A nanobody against a DUF2218 domain-containing protein

A site made mostly of beta strands poses an awkward chemical problem. The strands spend much of their backbone hydrogen bonding on one another, so a binder must work largely with the side chains they display. On this DUF2218 domain-containing protein from Actinomycetes, those side chains are a mixture of aromatic, aliphatic, amide and charged groups. The binder, a nanobody (VHH) of 118 residues, has to cover the greasy ones without burying the polar ones unpaired.

Target sequence: MTTVYGVIVTDRPERYAKQLAQHWAAKSTVTELEGGAVQIEMSPDAVTVLRPQPGELQVEASSAEFGDVVKRHLERFGTRDELALTWIGD

Starting nanobody sequence: QVQLQESGGGLVQAGGSLRLSCTTSGFTGSIVFVSWFRQAPGEEREFVGRIVMKDGSKRYADSVKGRFTISRDNAKNTFYLQMNSLKTEDTAVYYCAALARRAGQQYWGQGTQVTVSS

Folding the sequences together gives this model.
């Protein structure tokens, strides 16, 4: 498994990070990290970290497969904002 | 201990050029990307540009495209922001930031002031 990294350009990075954490709250372990980042662990093999930054949300996922799951959820949450997660180093 | 240190800021006339440096040290994992941000007084910090370590690809904010260029030294521990055709609107504190594998967070430098006078 190889960790994947991506970026979503948005003026609302904190909103979408919170929305995903809330969406999976009942079936995951959510850990708040420094700088307003949040880790969401669905299983040892399915972990994502969401890092709100100025004008963007940085997304890290434990595998490409789980990354696709994270991407689809975030893009669906932000359909009105036309969110698009771009994986870096694809 | 992870550190990023910006340098090279200063006062420059509009139309001039300036090169900022960001020296990185203390990372235990490989750097995934280095970004430049800037913050003008009373404004939110905004993205300027990014270089990805894996393939050297670069991305810039629309406001700086064609004027700013990111590069790195051969030792891969210093990153540069070459700023050409500077405008008064480019006046800001410039920050470099780096994300490394397994770091748990993005690390920030202290910032360097760039002032562009008319």
């Amino acid at each position: 498994m190889t960790t994947v990294y991506g970026v979503i350009v948005t003026d609302r990075p904190e909103r979408y990070a919170k929305q995903l954490a809330q969406h999976w709250a009942a079936k995951s372990t959510v850990t708040e990290l420094e700088g307003g980042a949040v880790q969401i662990e669905m299983s040892p093999d399915a972990v994502t970290v969401l890092r709100p930054q100025p004008g963007e949300l940085q997304v890290e996922a434990s595998s490409a497969e789980f990354g696709d799951v994270v991407k689809r959820h975030l893009e669906r949450f932000g359909t009105r904002d036309e969110l698009a997660l771009t994986w870096i180093g694809d | 201990q992870v550190q990023l240190q910006e340098s090279g800021g200063g006062l420059v006339q509009a139309g001039g050029s300036l090169r900022l440096s960001c020296t990185t040290s203390g990372f235990t994992g490989s750097i995934v990307f280095v970004s430049w941000f800037r913050q003008a007084p009373g404004e939110e910090r905004e993205f300027v540009g990014r270089i990805v370590m894996k393939d050297g690809s670069k991305r810039y904010a629309d406001s700086v495209k064609g004027r700013f260029t990111i590069s790195r030294d051969n030792a891969k521990n210093t990153f540069y922001l070459q700023m050409n055709s500077l405008k008064t609107e480019d006046t800001a504190v410039y920050y470099c930031a780096a994300l490394a594998r397994r770091a748990g967070q993005q690390y920030w430098g202290q910032g360097t002031q760039v002032t562009v006078s008319s």

All structures and binding outcomes here are computed, not measured. Residues are numbered sequentially along each chain, with no antibody numbering scheme.

In the starting model, the binder's V32, L99 and R101 gather around target Y5, while its F33 and V52 lie against target I88. Framework residues F37, R45 and W108 meet target P54, and binder R50 forms a salt bridge with target E56. Each round alters the running best, initially the starting design, and is compared with it.

Does K54T/L99W improve predicted binding to the target? No, it makes it far worse. In the start, K54 in CDR2 rests against target G89 and hydrogen bonds to its backbone, while L99 in CDR3 touches target Y5 and R51. The variant cannot be placed on the target with confidence. Threonine may be too short to reach, or tryptophan too large to fit, but the two effects cannot be separated.

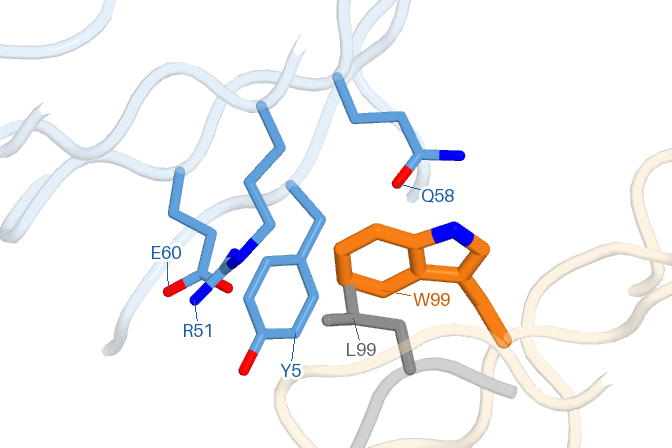
The binder's L99W with target Y5, R51, Q58 and E60, showing the old side chain in gray, the new one in orange and target residues in blue. In every panel, a dashed line is a polar contact in that particular model; the discussion ignores those that don't recur across predictions.

Does Q106Y compromise recognition of the target? Yes, predicted recognition is severely compromised. Q106 in CDR3 hydrogen bonds to target Q53 and Q58, and with tyrosine there no reliable pose emerges. A glutamine amide can donate and accept hydrogen bonds through separate atoms, which suits other glutamines, and a bulky phenol probably cannot copy that geometry.

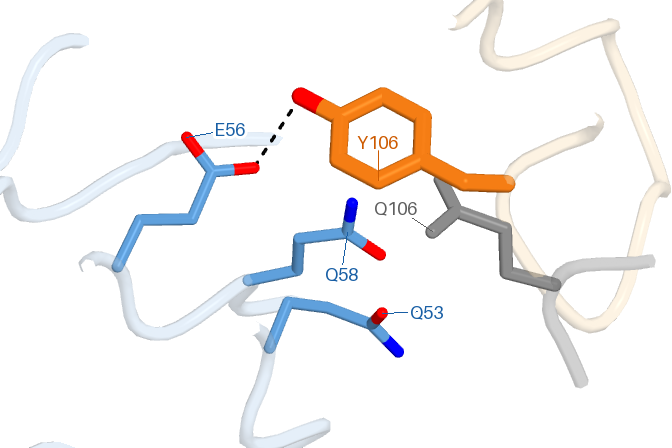
The binder's Q106Y beside target Q53, E56 and Q58.

If we make R102M/Q106G, do we lose affinity? Yes, predicted affinity falls steeply. R102 in CDR3 only grazes target Y5, whereas glycine at binder position 106 removes the amide that bonded to target Q53 and Q58. The variant's placement is uncertain. Loss of that amide would fit the previous round, although R102M may contribute too.

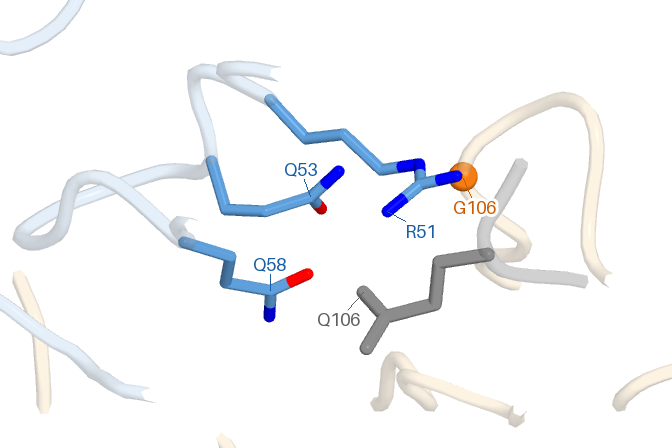
The binder's Q106G with target R51, Q53 and Q58.

What effect does F33I have on the binder's affinity for the target? Computed affinity decreases greatly. The ring of F33 in CDR1 lies across target Q58 and I88, and the isoleucine variant finds no convincing arrangement. Since isoleucine is also hydrophobic, the likely lesson is that this spot needs the breadth and reach of the ring.

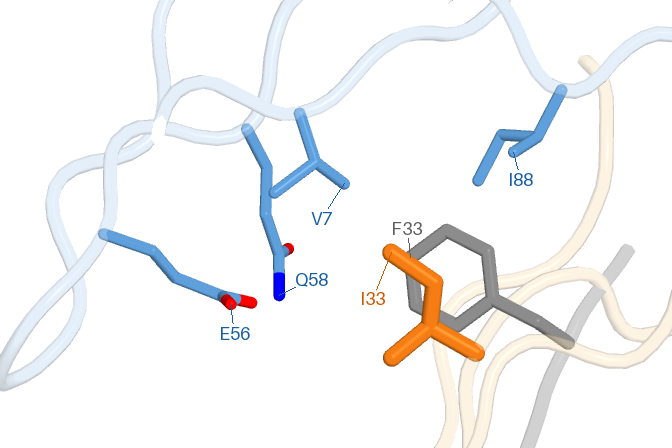
The binder's F33I among target V7, E56, Q58 and I88.

Is R101G beneficial, detrimental or neutral? It is predicted to be strongly detrimental. R101 in CDR3 leans on target Y5, a sensible pairing because arginine's long stem and flat charged tip both sit well on aromatic rings. Glycine removes that surface and may also loosen the loop. No dependable complex is modelled, and the start remains the running best.

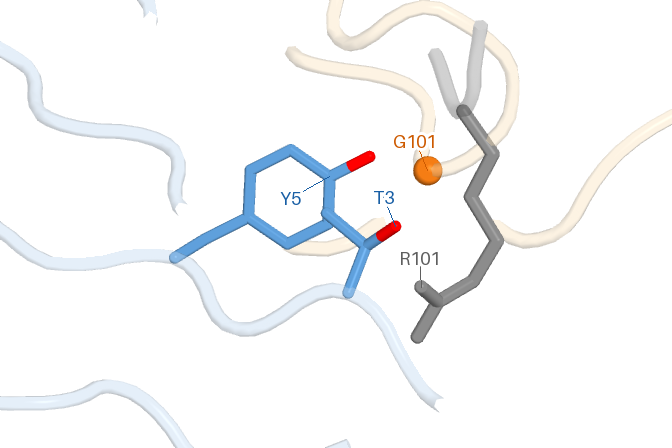
The binder's R101G near target T3 and Y5.

At a best estimate, does G104I strengthen, weaken or preserve binding? It strengthens it, by this prediction. G104 in CDR3 makes only glancing contact with target L33 and R51. With isoleucine there, the backbones of binder I104 and A103 both hydrogen bond to target R51. Because the new bonds come from the main chain, the branched side chain may help by steadying the loop in a suitable shape. G104I is carried forward.

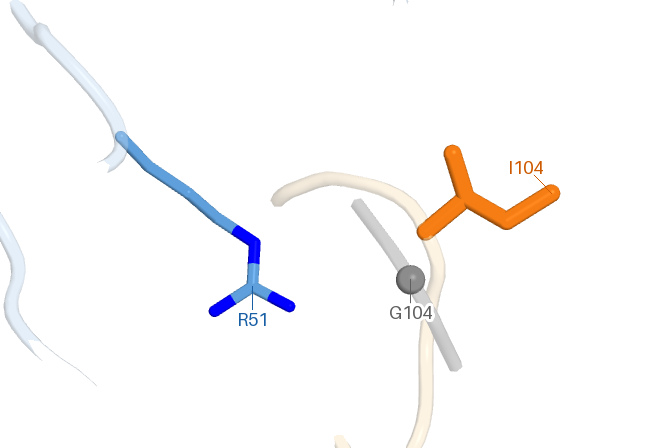
The binder's G104I next to target R51.

Does L99V improve binding to the target? Yes, modelled binding improves. Binder L99 touches both target Y5 and R51, and the shorter valine keeps only Y5. Elsewhere, binder K54 stops resting against target G89 and D90, and binder A103 loses its bond to target R51. These losses do not explain the gain, though a compact side chain may simply fit more comfortably. The running best now carries L99V/G104I.

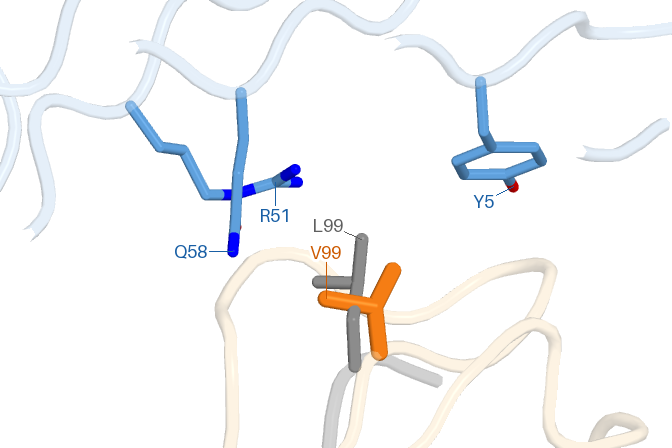
The binder's L99V with target Y5, R51 and Q58.

Does R101L compromise recognition of the target? Yes, recognition is expected to suffer badly. In the running best, binder R101 hydrogen bonds to the backbone of target D90. Leucine offers hydrocarbon surface but has no side-chain donor, and the variant has no trustworthy pose. Taken with the glycine result, this suggests that arginine's reach and polar tip matter here.

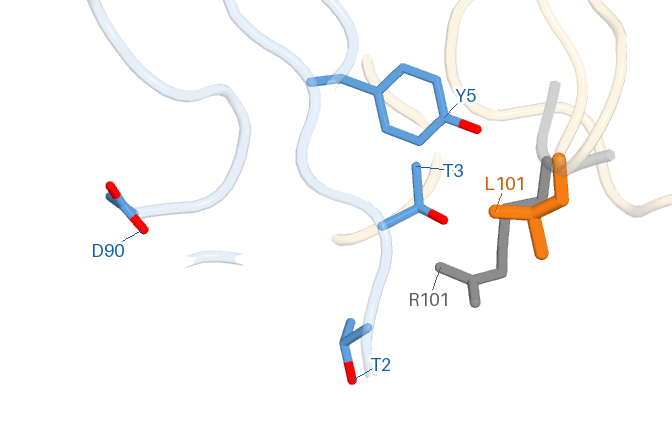
The binder's R101L with target T2, T3, Y5 and D90.

If we make R59K/R101F, do we lose affinity? Yes, computed affinity drops sharply. R59 in CDR2 scarcely meets target V9, and lysine preserves its charge. Phenylalanine at binder position 101 could in principle stack on target Y5, but it cannot replace the bond to target D90, and the complex is left uncertain. The earlier replacements of R101 make it the likelier cause, although this pair does not isolate it.

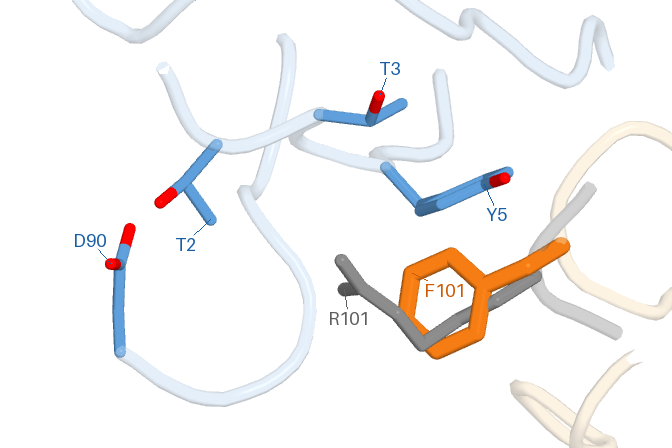
The binder's R101F alongside target T2, T3, Y5 and D90.

How does V52L affect the binder's affinity for the target? Predicted affinity decreases by a wide margin. V52 in CDR2 sits against target I88, one branched hydrocarbon on another. Leucine adds just one carbon and moves the branch outward, yet the binder can no longer be positioned reliably. This contact appears to be sensitive to shape.

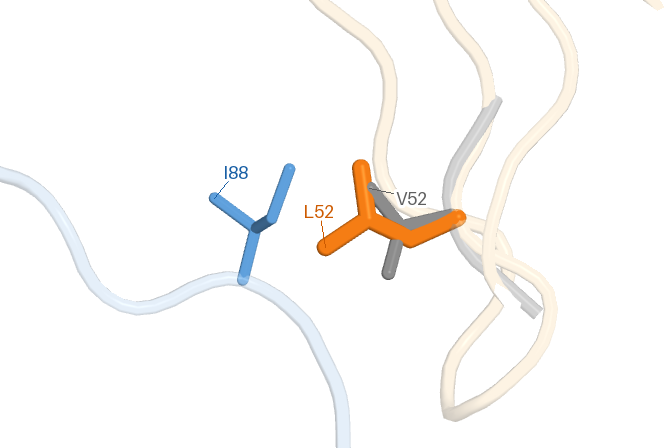
The binder's V52L beside target I88.

Which label fits A100M: beneficial, detrimental or neutral? Detrimental, and heavily so in the prediction. Alanine and methionine at this CDR3 position both only brush target Y5. The contacts change around them: binder R101 loses its bond to the target D90 backbone, while the backbones of binder R102 and A103 gain bonds to target Y5 and R51 respectively. Methionine seems to rearrange the loop at a cost the new bonds do not repay.

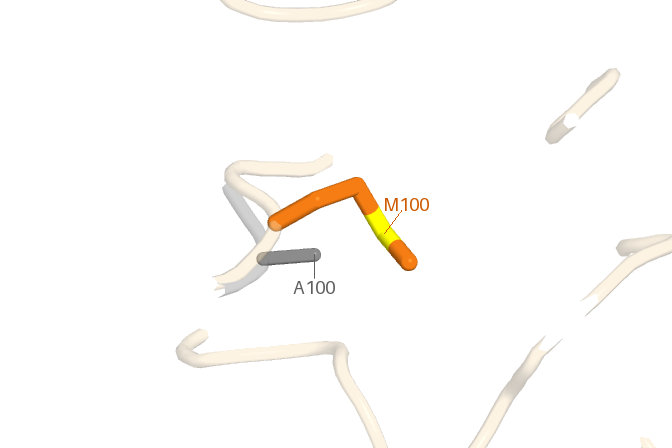
The binder's A100M, with no target residue near enough to be drawn.

Would you expect K58T/R59D to strengthen, weaken or preserve binding? It strengthens it, by the computed estimate. In CDR2, neither K58 nor T58 holds a lasting contact with the target, and D59 gives up the faint touch that R59 had on target V9. Direct contacts therefore do not account for the result. The pair makes the binder less positive, which might act at longer range or on the loop itself, but neither replacement can be credited alone. Both join L99V/G104I in the running best.

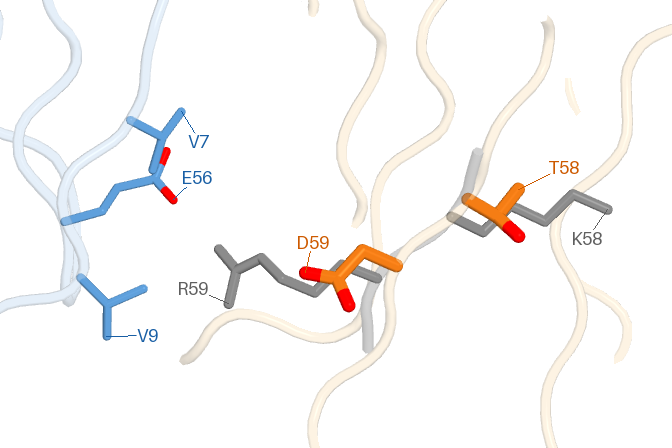
The binder's K58T/R59D with target V7, V9 and E56.

Does V32I/V99R improve binding to the target? No, predicted binding becomes much worse. V32 in CDR1 nestles against target Y5 and G89, and binder V99 also meets Y5. With both enlarged, no credible pose is found. Crowding around the tyrosine is plausible, as is repulsion between the new arginine and target R51, but the share of each replacement is unknown.

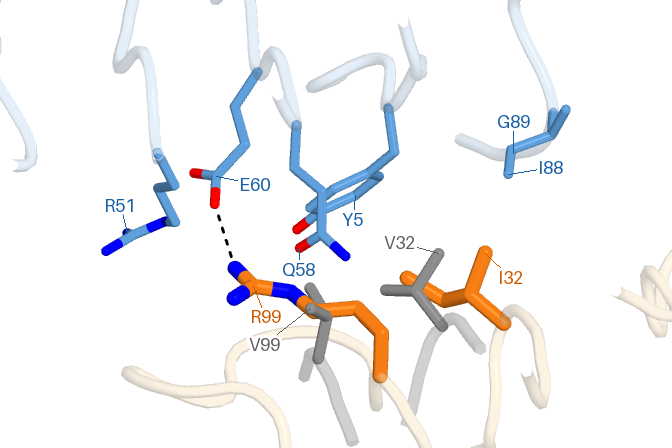
The binder's V32I/V99R among target Y5, R51, Q58, E60, I88 and G89.

Does V52N compromise recognition of the target? Yes, modelled recognition is greatly compromised. Asparagine puts a polar amide where binder V52 met target I88, whose side chain offers no hydrogen bond partner, and the pose becomes unreliable. Together with V52L, this suggests that the position needs both a small size and a nonpolar surface.

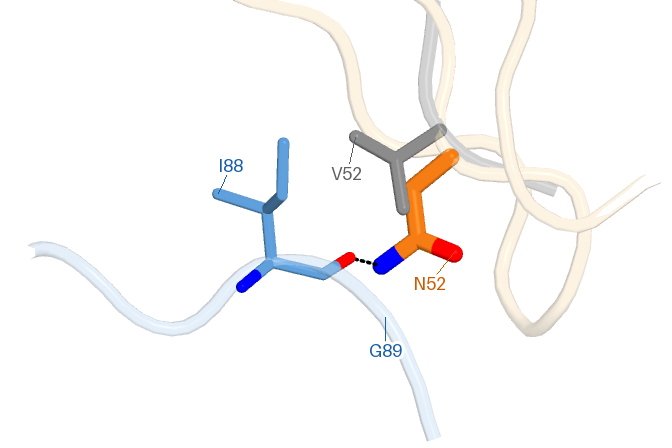
The binder's V52N near target I88 and G89.

If we make F33I/R101S, do we lose affinity? Yes, expected affinity falls a long way. In the running best, binder F33 covers target Q58 and I88, while binder R101 lies on target Y5 and bonds to the backbone of target D90. The variant has no well-defined placement. F33I was already damaging alone in an earlier background, and serine is probably too short to do either of the arginine's jobs.

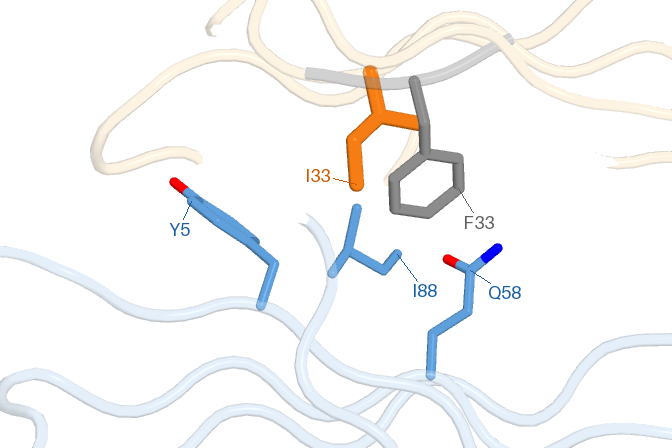
The binder's F33I with target Y5, Q58 and I88.

What does V32I/Q105F do to the binder's affinity for the target? Predicted affinity decreases greatly. Binder I32 keeps the valine's contact with target Y5 but loses the one with G89. In CDR3, Q105 only skims target E34 and R51, whereas F105 settles against E34. The lost contact could be costly, and so could a nonpolar ring shielding a carboxylate from water. V32I appears in two unfavorable pairs but is never tested alone.

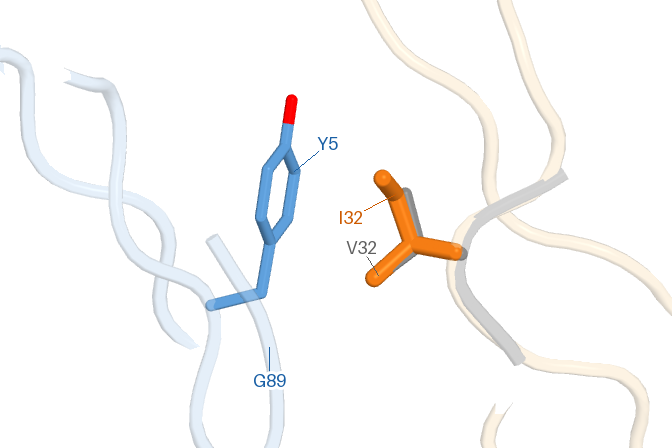
The binder's V32I beside target Y5 and G89.

Is F33L/A103V best called beneficial, detrimental or neutral? Detrimental, by a large computed margin. Leucine replaces the binder ring that spanned target Q58 and I88, and valine adds bulk where binder A103 hardly reaches target R51. The resulting complex cannot be modelled with confidence. This agrees with a need for the ring at binder position 33, though A103V may share the responsibility.

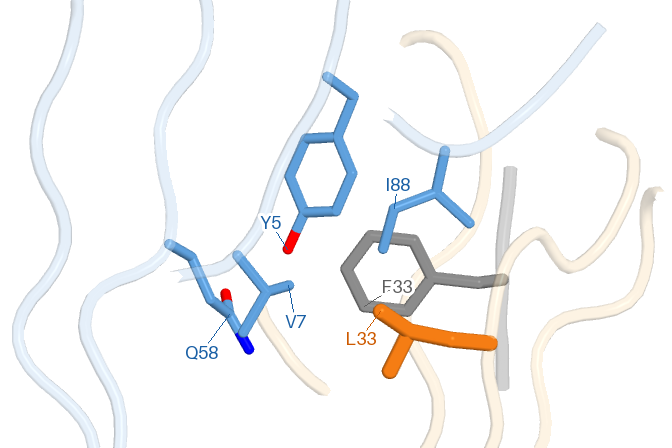
The binder's F33L among target Y5, V7, Q58 and I88.

The best design overall carries K58T/R59D/L99V/G104I. It ranks far above the start in predicted binding, and its interface is modelled with confidence.

Final nanobody sequence: QVQLQESGGGLVQAGGSLRLSCTTSGFTGSIVFVSWFRQAPGEEREFVGRIVMKDGSTDYADSVKGRFTISRDNAKNTFYLQMNSLKTEDTAVYYCAAVARRAIQQYWGQGTQVTVSS

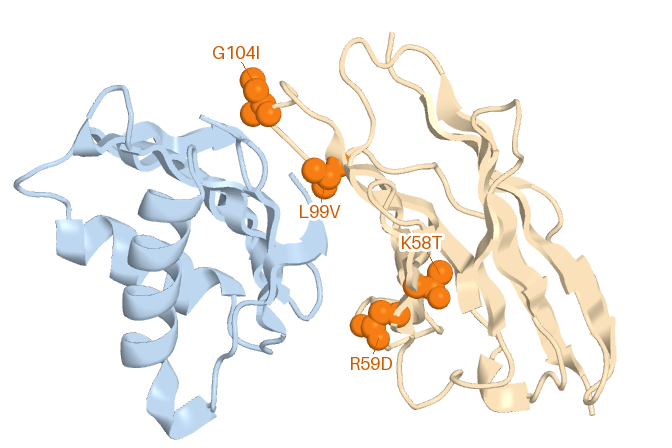
The whole final complex, with the target in pale blue, the binder in pale orange and the side chains that differ from the start as orange spheres.

The predictions favor a binder that fits closely around target Y5 and I88. At Y5, that means valines at binder positions 32 and 99, together with an arginine at 101 that also reaches the backbone of target D90. At I88, it means an aromatic ring at binder position 33 and a small, nonpolar valine at 52. Framework residues F37, R45 and W108 surround target P54 in the final model, although no round tests them.

Around these patches, the favored design gives polar target groups suitable partners. Binder Q106 bonds to target Q53 and Q58, and binder R50 and K54 form salt bridges with target E56 and D90 respectively, though neither bridge is tested in isolation. Isoleucine is preferred to glycine at binder position 104, where it finally rests on target L33 and bonds through its backbone to target R51. Threonine and aspartate at binder positions 58 and 59 are favored as a pair, without steady contact.

The predictions argue against trading binder F33 for an aliphatic residue, removing the polar tips of R101 or Q106, enlarging A100, and making V52 longer or polar. Bulky residues at binder position 99 also look unwise, though they were tried only in pairs. On this target, the modelled advantage goes to side chains of matching shape and reach, and added bulk or extra contacts are no guarantee of a gain.